Shaping a nanobody against a BrnT family toxin

The target is a BrnT family toxin from Hyphomicrobiales, and the sequence used here may be just one domain of it. The binder is a nanobody, a single antibody domain with three variable loops, CDR1 to CDR3.

Target sequence: MAQRRRRTSRSTALAFETAARVFADPFVLIEQDRIEGGEQRWQALGSVDGLAILLVAHTVYEVIRIISARKADPRERRRYEEEL

Starting nanobody: QVQLQESGGGLVMTGGSLRLSCAVSGRTLYLSGTAWFRQAPGKEREFVSGMSYSDDSTYSADSVKDRFTISRDKTKNTVYLQMNSLKPEDTAVYYCAAKRNRFLIDYSDPSNYAYWGQGTQVTVSS

Backbone model:
């Protein structure tokens, strides 16, 4: 897999603002991912502006902390659409 | 993927009581809460009472807080609104709504709810 989109400092602020909007989607799917370093990680699959579906890795420790965000792949998009 | 169906509405005299039911079916595992809203003719839809599924906390509009009680029967996937001491001002179509997104914590905002029922008419006469 080519890693063009990185969770590097350069893209994080723009990706954060866009990714954060996924948590305003009333149809968001949120599932447990894994525990890492004693911290539960989650994945949010949700729509932004009705145009893009994103997969947003995050944690919740008093507040949501976004770890990464990318466009959903076709399988993930279908899963979101099937749960509407 | 979730269907809500209200029942129990009707005509009742001032001071009377009604219990509304909301049958919740479909893929209910993702739901984080339910609420009742109402809409009178010519008015905006307003929040009545809501319930969190995570801890069974309830929330109610000030105008109904001492008179209406939301409750849930988990085994029947049914949410209730017990309405006591009814007033003519309570006349409205009552809607059941369900939310998925647990991060949308304002239960009073109708845009936070993913699924809605068709409504049941409650009419309180003098």
């Amino acid at each position: 897999m080519a890693q063009r989109r990185r969770r590097t400092s350069r893209s994080t602020a723009l990706a954060f603002e866009t990714a954060a909007r996924v948590f305003a989607d009333p149809f968001v799917l949120i599932e447990q991912d894994r525990i890492e370093g004693g911290e539960q990680r989650w994945q949010a699959l949700g729509s932004v502006d009705g145009l893009a579906i994103l997969l947003v890795a995050h944690t919740v420790y008093e507040v949501i902390r976004i770890i990464s965000a990318r466009k959903a792949d076709p399988r993930e998009r279908r899963r979101y659409e099937e749960e509407l | 993927q979730v269907q809500l169906q209200e029942s129990g509405g009707g005509l009742v005299m001032t001071g009377g009581s009604l219990r509304l039911s909301c049958a919740v079916s479909g893929r209910t595992l993702y739901l984080s809460g339910t609420a009742w809203f109402r809409q009178a003719p010519g008015k905006e839809r307003e929040f009545v009472s809501g319930m969190s599924y995570s801890d069974d906390s309830t929330y109610s509009a000030d105008s109904v807080k001492d008179r209406f009680t939301i409750s849930r029967d988990k085994t029947k996937n049914t949410v209730y609104l017990q309405m006591n001491s009814l007033k003519p001002e309570d006349t409205a179509v009552y809607y059941c709504a369900a939310k998925r997104n647990r991060f949308l914590i304002d239960y009073s905002d109708p845009s936070n709810y993913a699924y809605w029922g068709q409504g049941t008419q409650v009419t309180v006469s003098s």

The site on the target takes in helix residues F23, A24, E82 and E83, strand residues L29, I30, W42, H58, V60 and I64, and loop residues D25 to V28 and L84. Numbering runs sequentially along each chain, without an antibody scheme.

Every structure and binding effect here is computed, and however plausible, none has been measured. Each step changes the nanobody and is compared with the working design, the best so far. At first that is the starting nanobody, which the modelling cannot place reliably on the target.

What does N101D do? It puts a negative charge on a CDR3 asparagine whose contacts are unknown.

Prediction: Binding is weaker, and the change is dropped. The placement stays uncertain, so no contact explains the result.

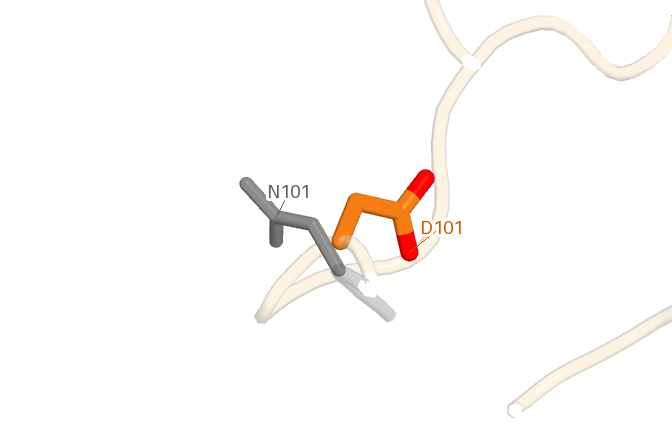
N101D, with the old binder overlaid on the new pose and no target residue near enough to draw; close-ups show old side chains in gray, new ones in orange and target residues in blue. Here and below, any dashes link polar atoms that lie close in one sampled model; the text counts only contacts that most of the models share.

How about R102P+F103Y? These CDR3 neighbours also have no known partners yet.

Prediction: The pair ranks far higher and becomes the working design. The nanobody now has a defined position, with P102 against target I30. Its Y103 nestles among target F23, I30, V60 and I64, and both touches and hydrogen-bonds to H58. Tyrosine suits a greasy patch with a polar partner, and proline may stiffen the loop, but their shares cannot be separated.

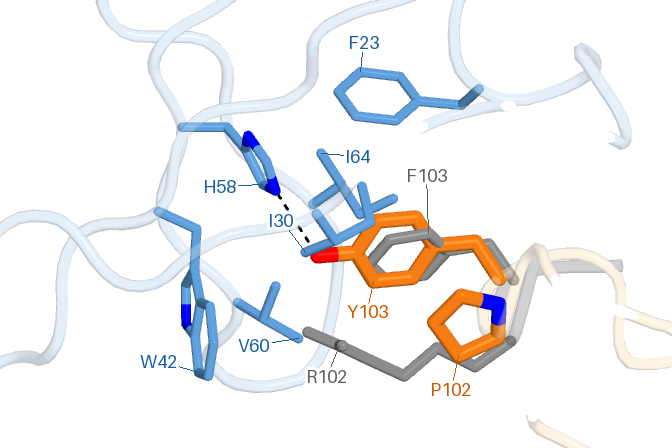
R102P+F103Y with target F23, I30, W42, H58, V60 and I64.

What comes of R100V? This CDR3 arginine lies against target F27 and hydrogen-bonds to the backbone of F27 and E83.

Prediction: Binding is stronger, and V100 is kept. Valine only grazes target P26, F27 and V28, but new hydrogen bonds form elsewhere: binder Q1 and Y115 to target E83, and binder Y30 to target E31. The smaller residue may let its neighbours settle closer.

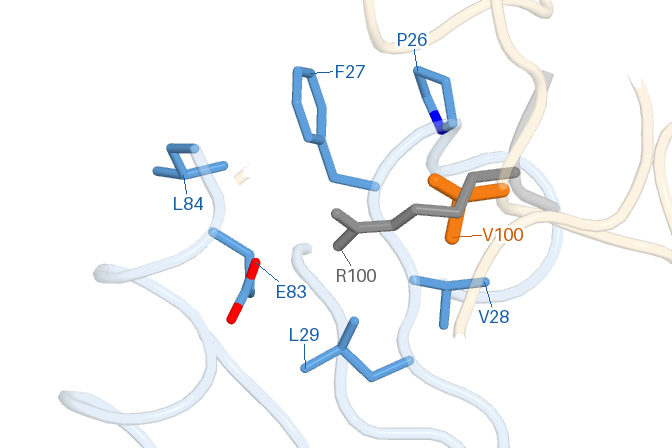
R100V with target P26, F27, V28, L29, E83 and L84.

What happens with L104P? The leucine, in CDR3, rests on target A24.

Prediction: The variant scores far below the working design. Proline makes no lasting target contact, and binder Y30 loses its hydrogen bond to target E31. Besides giving up a hydrophobic contact, proline may force an awkward backbone shape next to Y103.

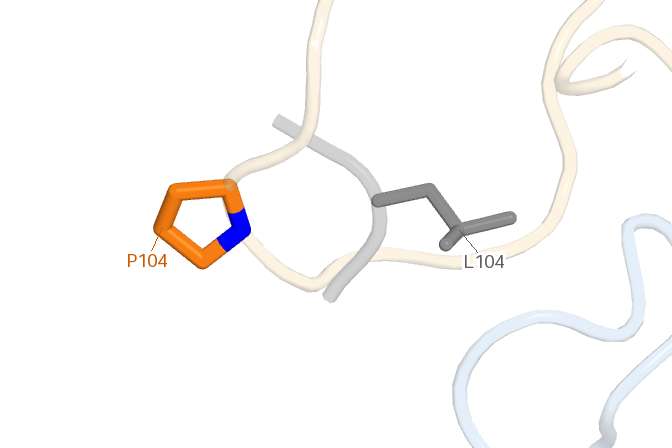
L104P, with the old binder overlaid on the new pose and no target residue within drawing range.

What is the effect of Y115V? This CDR3 tyrosine leans on target F27 and hydrogen-bonds to the backbone of target E83.

Prediction: The effect is strongly negative, so Y115 stays. Valine holds neither contact, probably because it is too short and has no hydroxyl.

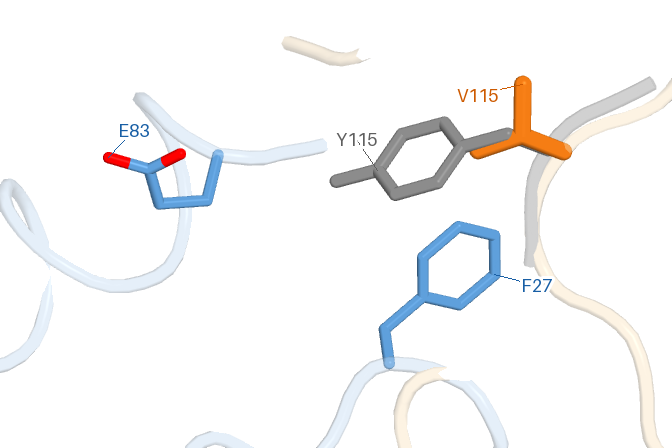
Y115V with target F27 and E83.

How does L29S+V100R fare? Binder L29, in CDR1, has no persistent target contact, while V100 brushes target P26, F27 and V28.

Prediction: It ranks lower and is set aside. S29 makes no lasting contact either, and R100 regains its old contacts with target F27 and E83. The result agrees with the earlier preference for valine, though the serine may contribute.

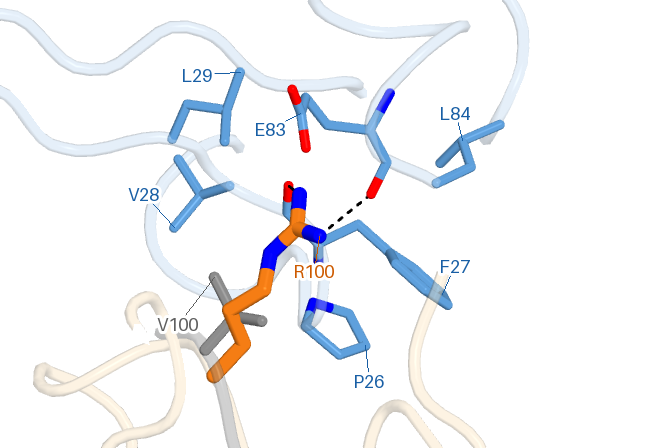
V100R with target P26, F27, V28, L29, E83 and L84.

What about Y103V+Y113L? Binder Y103 sits in the hydrophobic patch around target H58, and Y113, also in CDR3, just reaches target P26.

Prediction: This is expected to be a much weaker binder, and both tyrosines remain. The nanobody can no longer be placed reliably. Losing the well-connected Y103 is the likelier cause, although the pair does not isolate it.

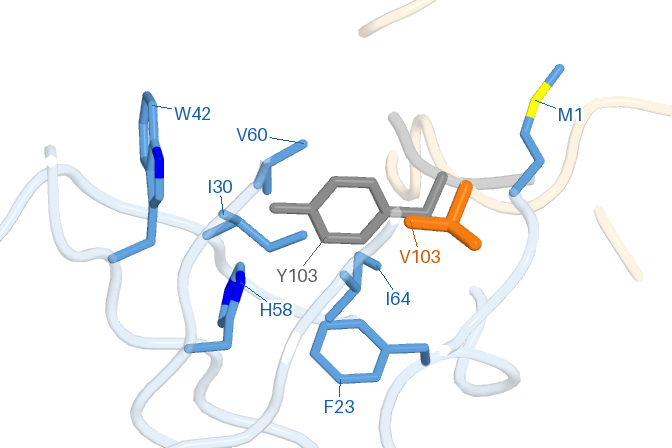
Y103V with target M1, F23, I30, W42, H58, V60 and I64.

What does Y113E do? It swaps the ring that skims target P26 for an acid.

Prediction: Binding is weaker, so Y113 is retained. Glutamate still skims P26, binder V100 closes on target F27, and binder Q1 gains a hydrogen bond between its backbone and that of target E83. These contacts do not explain the loss, though negative charge may be unwelcome near target D25.

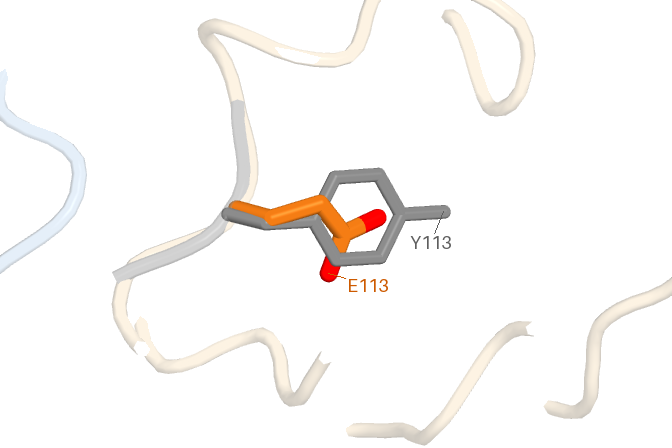
Y113E, with no target residue close enough to show.

Where does Y30L lead? This CDR1 tyrosine touches target L29 and E31 and hydrogen-bonds to E31.

Prediction: It scores above the working design and replaces it. Leucine gives up E31, keeps target L29 and picks up target E83. A compact hydrophobic side chain seems to fit here well enough to outweigh the lost hydrogen bond.

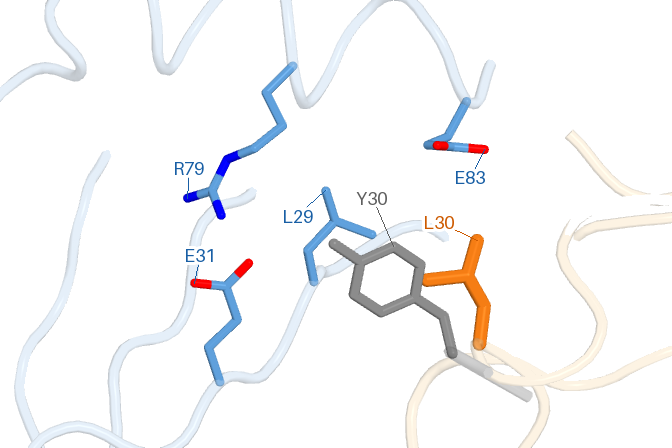
Y30L with target L29, E31, R79 and E83.

How does S111T+N112S compare? Both CDR3 residues make only glancing contact with target P26.

Prediction: Binding is about the same, and the working design stands. The replacements touch P26 just as lightly, as might be expected at the rim of an interface.

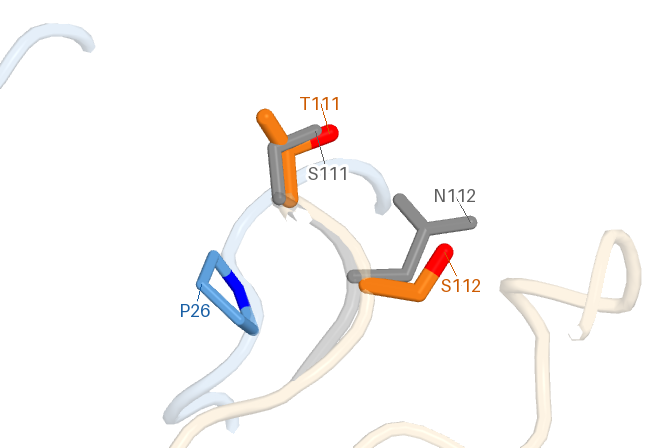
S111T+N112S with target P26.

And N112S alone? This shortens the asparagine that grazes target P26.

Prediction: It ranks level with the working design and is not adopted. Serine also grazes P26, while binder L104 and A114 now rest against that proline. Those added contacts bring no evident gain.

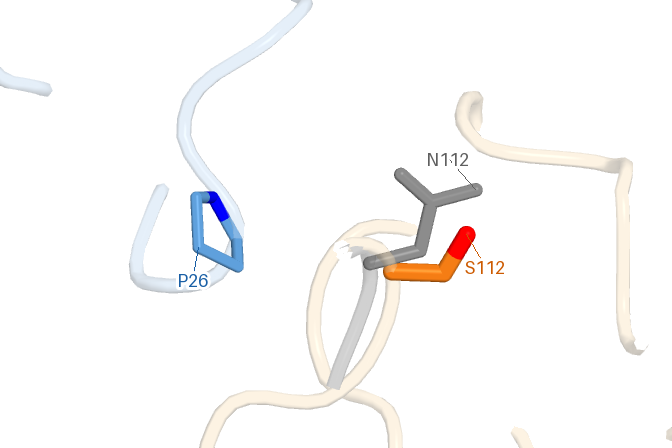
N112S with target P26.

And S111T alone? This adds a methyl group to the serine at the edge of target P26.

Prediction: The effect is neutral, so S111 stays. Threonine makes the same faint contact. Together with the previous step, this suggests the paired result hid no opposing effects.

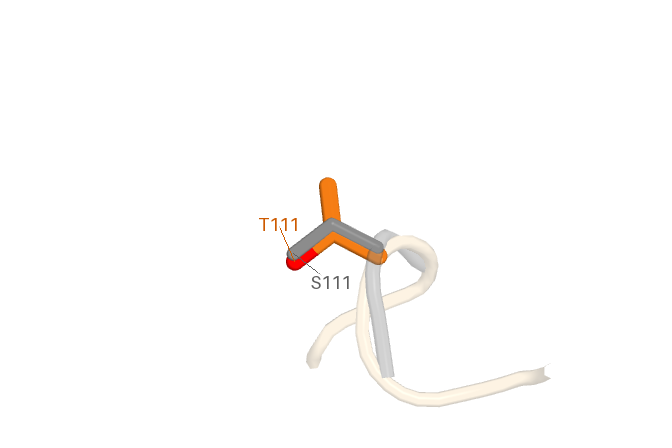
S111T, with no target residue near enough to appear.

What follows from R27K+Y115L? Binder R27, in CDR1, lies against target E83 and forms a salt bridge with it. Binder Y115 contacts target F27 and the E83 backbone.

Prediction: The pair ranks lower and is discarded. Lysine preserves the salt bridge, but L115 loses both contacts and only brushes target L84. Binder L30 and V100 now meet L84, while Q1 trades its earlier E83 contacts and L84 hydrogen bond for a backbone-to-backbone bond with E83. The missing tyrosine is the likelier cause, though neither change is tested alone.

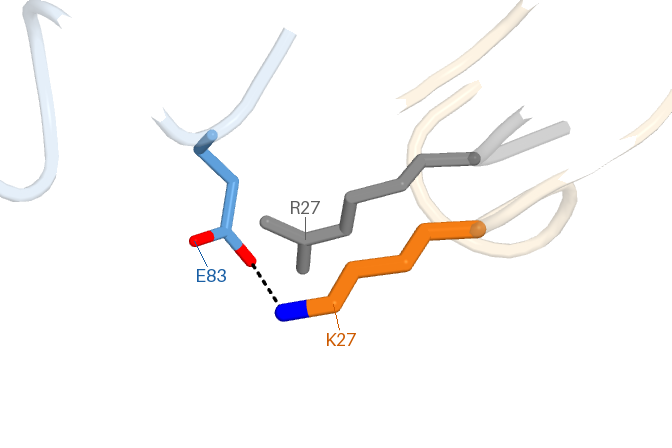
R27K with target E83.

What does Y115R bring? A long, charged side chain replaces the ring that links target F27 and E83.

Prediction: It is expected to be a weaker binder and is not kept. Arginine hydrogen-bonds to the backbone of target L84 instead, and binder L104 gains contact with target P26. Apparently neither makes up for the tyrosine's contacts.

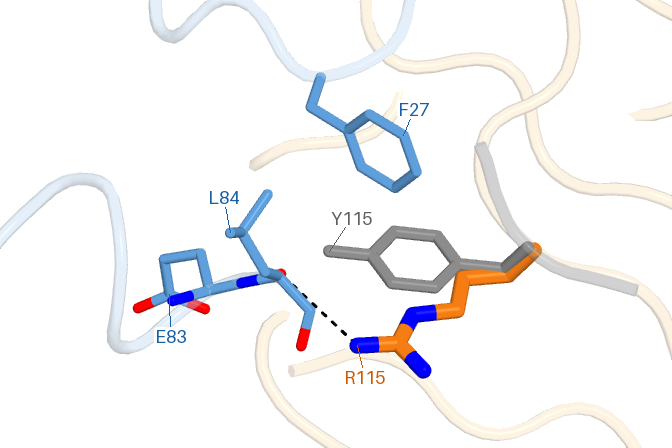
Y115R with target F27, E83 and L84.

How about Y115N? Here a small amide takes over from the tyrosine that touches target F27 and bonds to E83.

Prediction: Binding is much weaker, and Y115 stays. Asparagine hardly reaches F27 and makes no bond to E83, while binder Q1 lets go of target L84. As with valine, a short side chain seems especially costly.

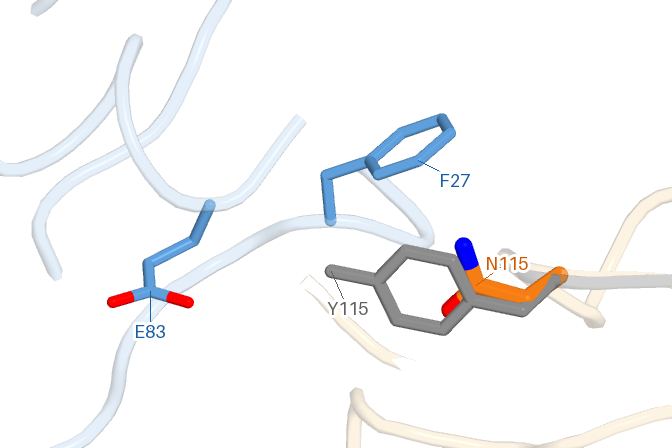
Y115N with target F27 and E83.

What is the effect of R27Y+L104M? Binder R27 pairs with the charge of target E83, and binder L104 sits on target A24.

Prediction: The effect is strongly negative, and neither change is carried forward. Y27 has no salt bridge and only grazes E83, and binder L30 loses target L29. Methionine keeps A24 and adds target P26. That points to the lost charge pair, although methionine cannot be cleared.

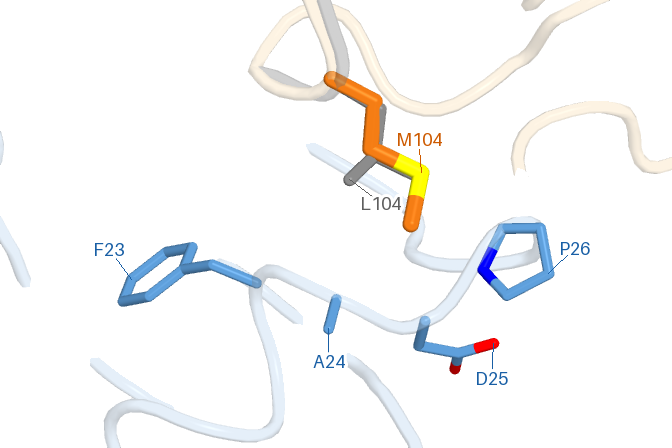
L104M with target F23, A24, D25 and P26.

What happens with L30I? It moves the branch point of the binder leucine that touches target L29 and E83.

Prediction: The variant scores about even, so L30 remains. Isoleucine keeps both contacts, suggesting that size and hydrophobicity matter more here than exact shape.

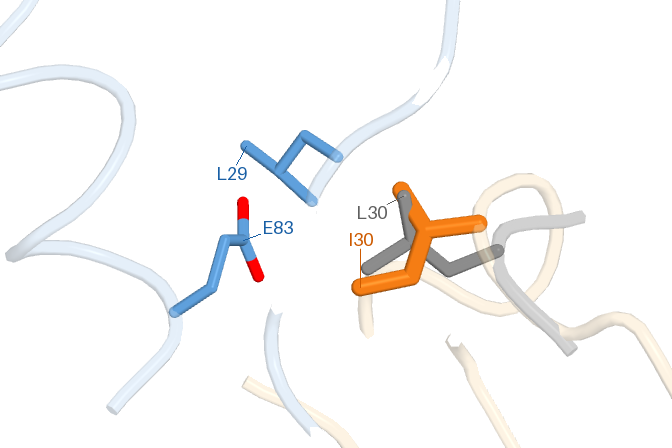
L30I with target L29 and E83.

What about L104I? This makes the same swap at the binder leucine resting on target A24.

Prediction: Binding is essentially unchanged, and L104 is retained. Isoleucine still covers A24, which proline did not, so either isomer seems to serve.

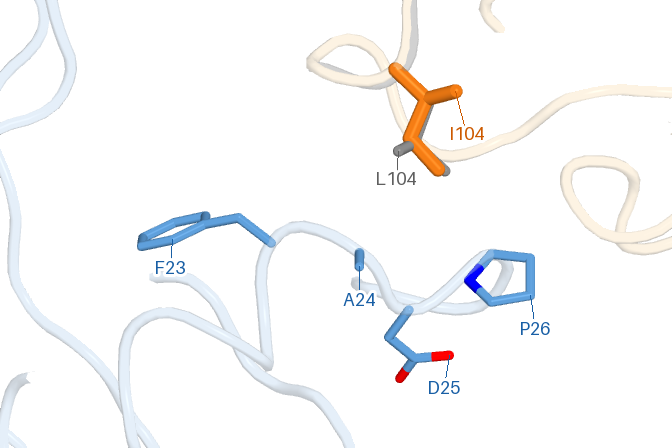
L104I with target F23, A24, D25 and P26.

What does Y115F do? It removes only the hydroxyl from the tyrosine that meets target F27 and bonds to the E83 backbone.

Prediction: It ranks lower, and Y115 stays. The ring still rests on F27, but its hydrogen bond is gone. Binder Q1 loses target L84 and binder L30 loses target L29, despite a new backbone bond from Q1 to target E83 and contact between L104 and target P26. The hydroxyl probably helps hold this side of the interface in place.

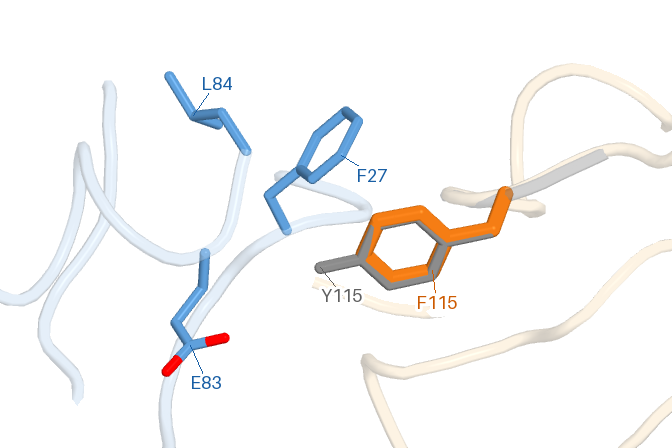
Y115F with target F27, E83 and L84.

The best design overall carries Y30L+R100V+R102P+F103Y. It ranks far higher than the start, and its interface is predicted with confidence.

Final nanobody: QVQLQESGGGLVMTGGSLRLSCAVSGRTLLLSGTAWFRQAPGKEREFVSGMSYSDDSTYSADSVKDRFTISRDKTKNTVYLQMNSLKPEDTAVYYCAAKVNPYLIDYSDPSNYAYWGQGTQVTVSS

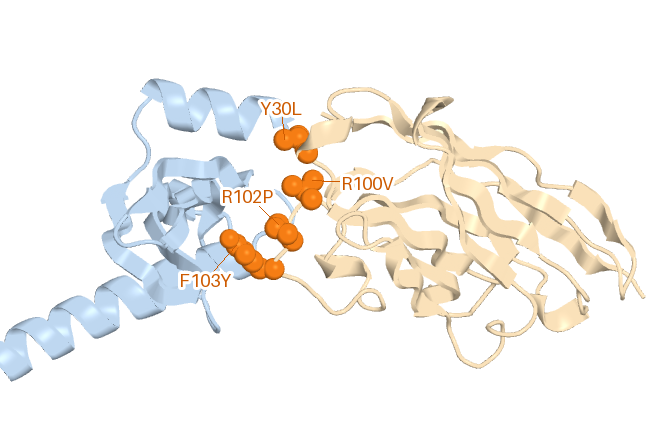
The final complex, with the target in pale blue, the binder in pale orange and side chains that differ from the start as orange spheres.

So what does this target want? The predictions favor a CDR3 with tyrosine at 103, filling the patch of target F23, I30, V60 and I64 and bonding to H58, alongside proline at 102 against I30. Next to them, binder N101 bonds to the backbone of target F23 and D25 and touches P26 and V28. Valine is preferred to arginine at 100, and leucine or isoleucine at 104 covers target A24.

Around target F27 and E83, the predictions favor tyrosine at binder position 115, for both its ring and its hydroxyl, with A114 also resting on F27. In CDR1 they favor leucine or isoleucine at 30 and, less certainly, a positive charge at 27 to pair with E83. Framework residue Q1 adds contacts with target E83 and L84.

Binder positions 111 and 112 tolerate the small polar swaps tried. The predictions argue against proline at 104, glutamate at 113 and every tested replacement at 115, especially the short ones. Aspartate at 101 and valine at 103 also look unwise, though the first was tried only without a reliable placement and the second only in a pair.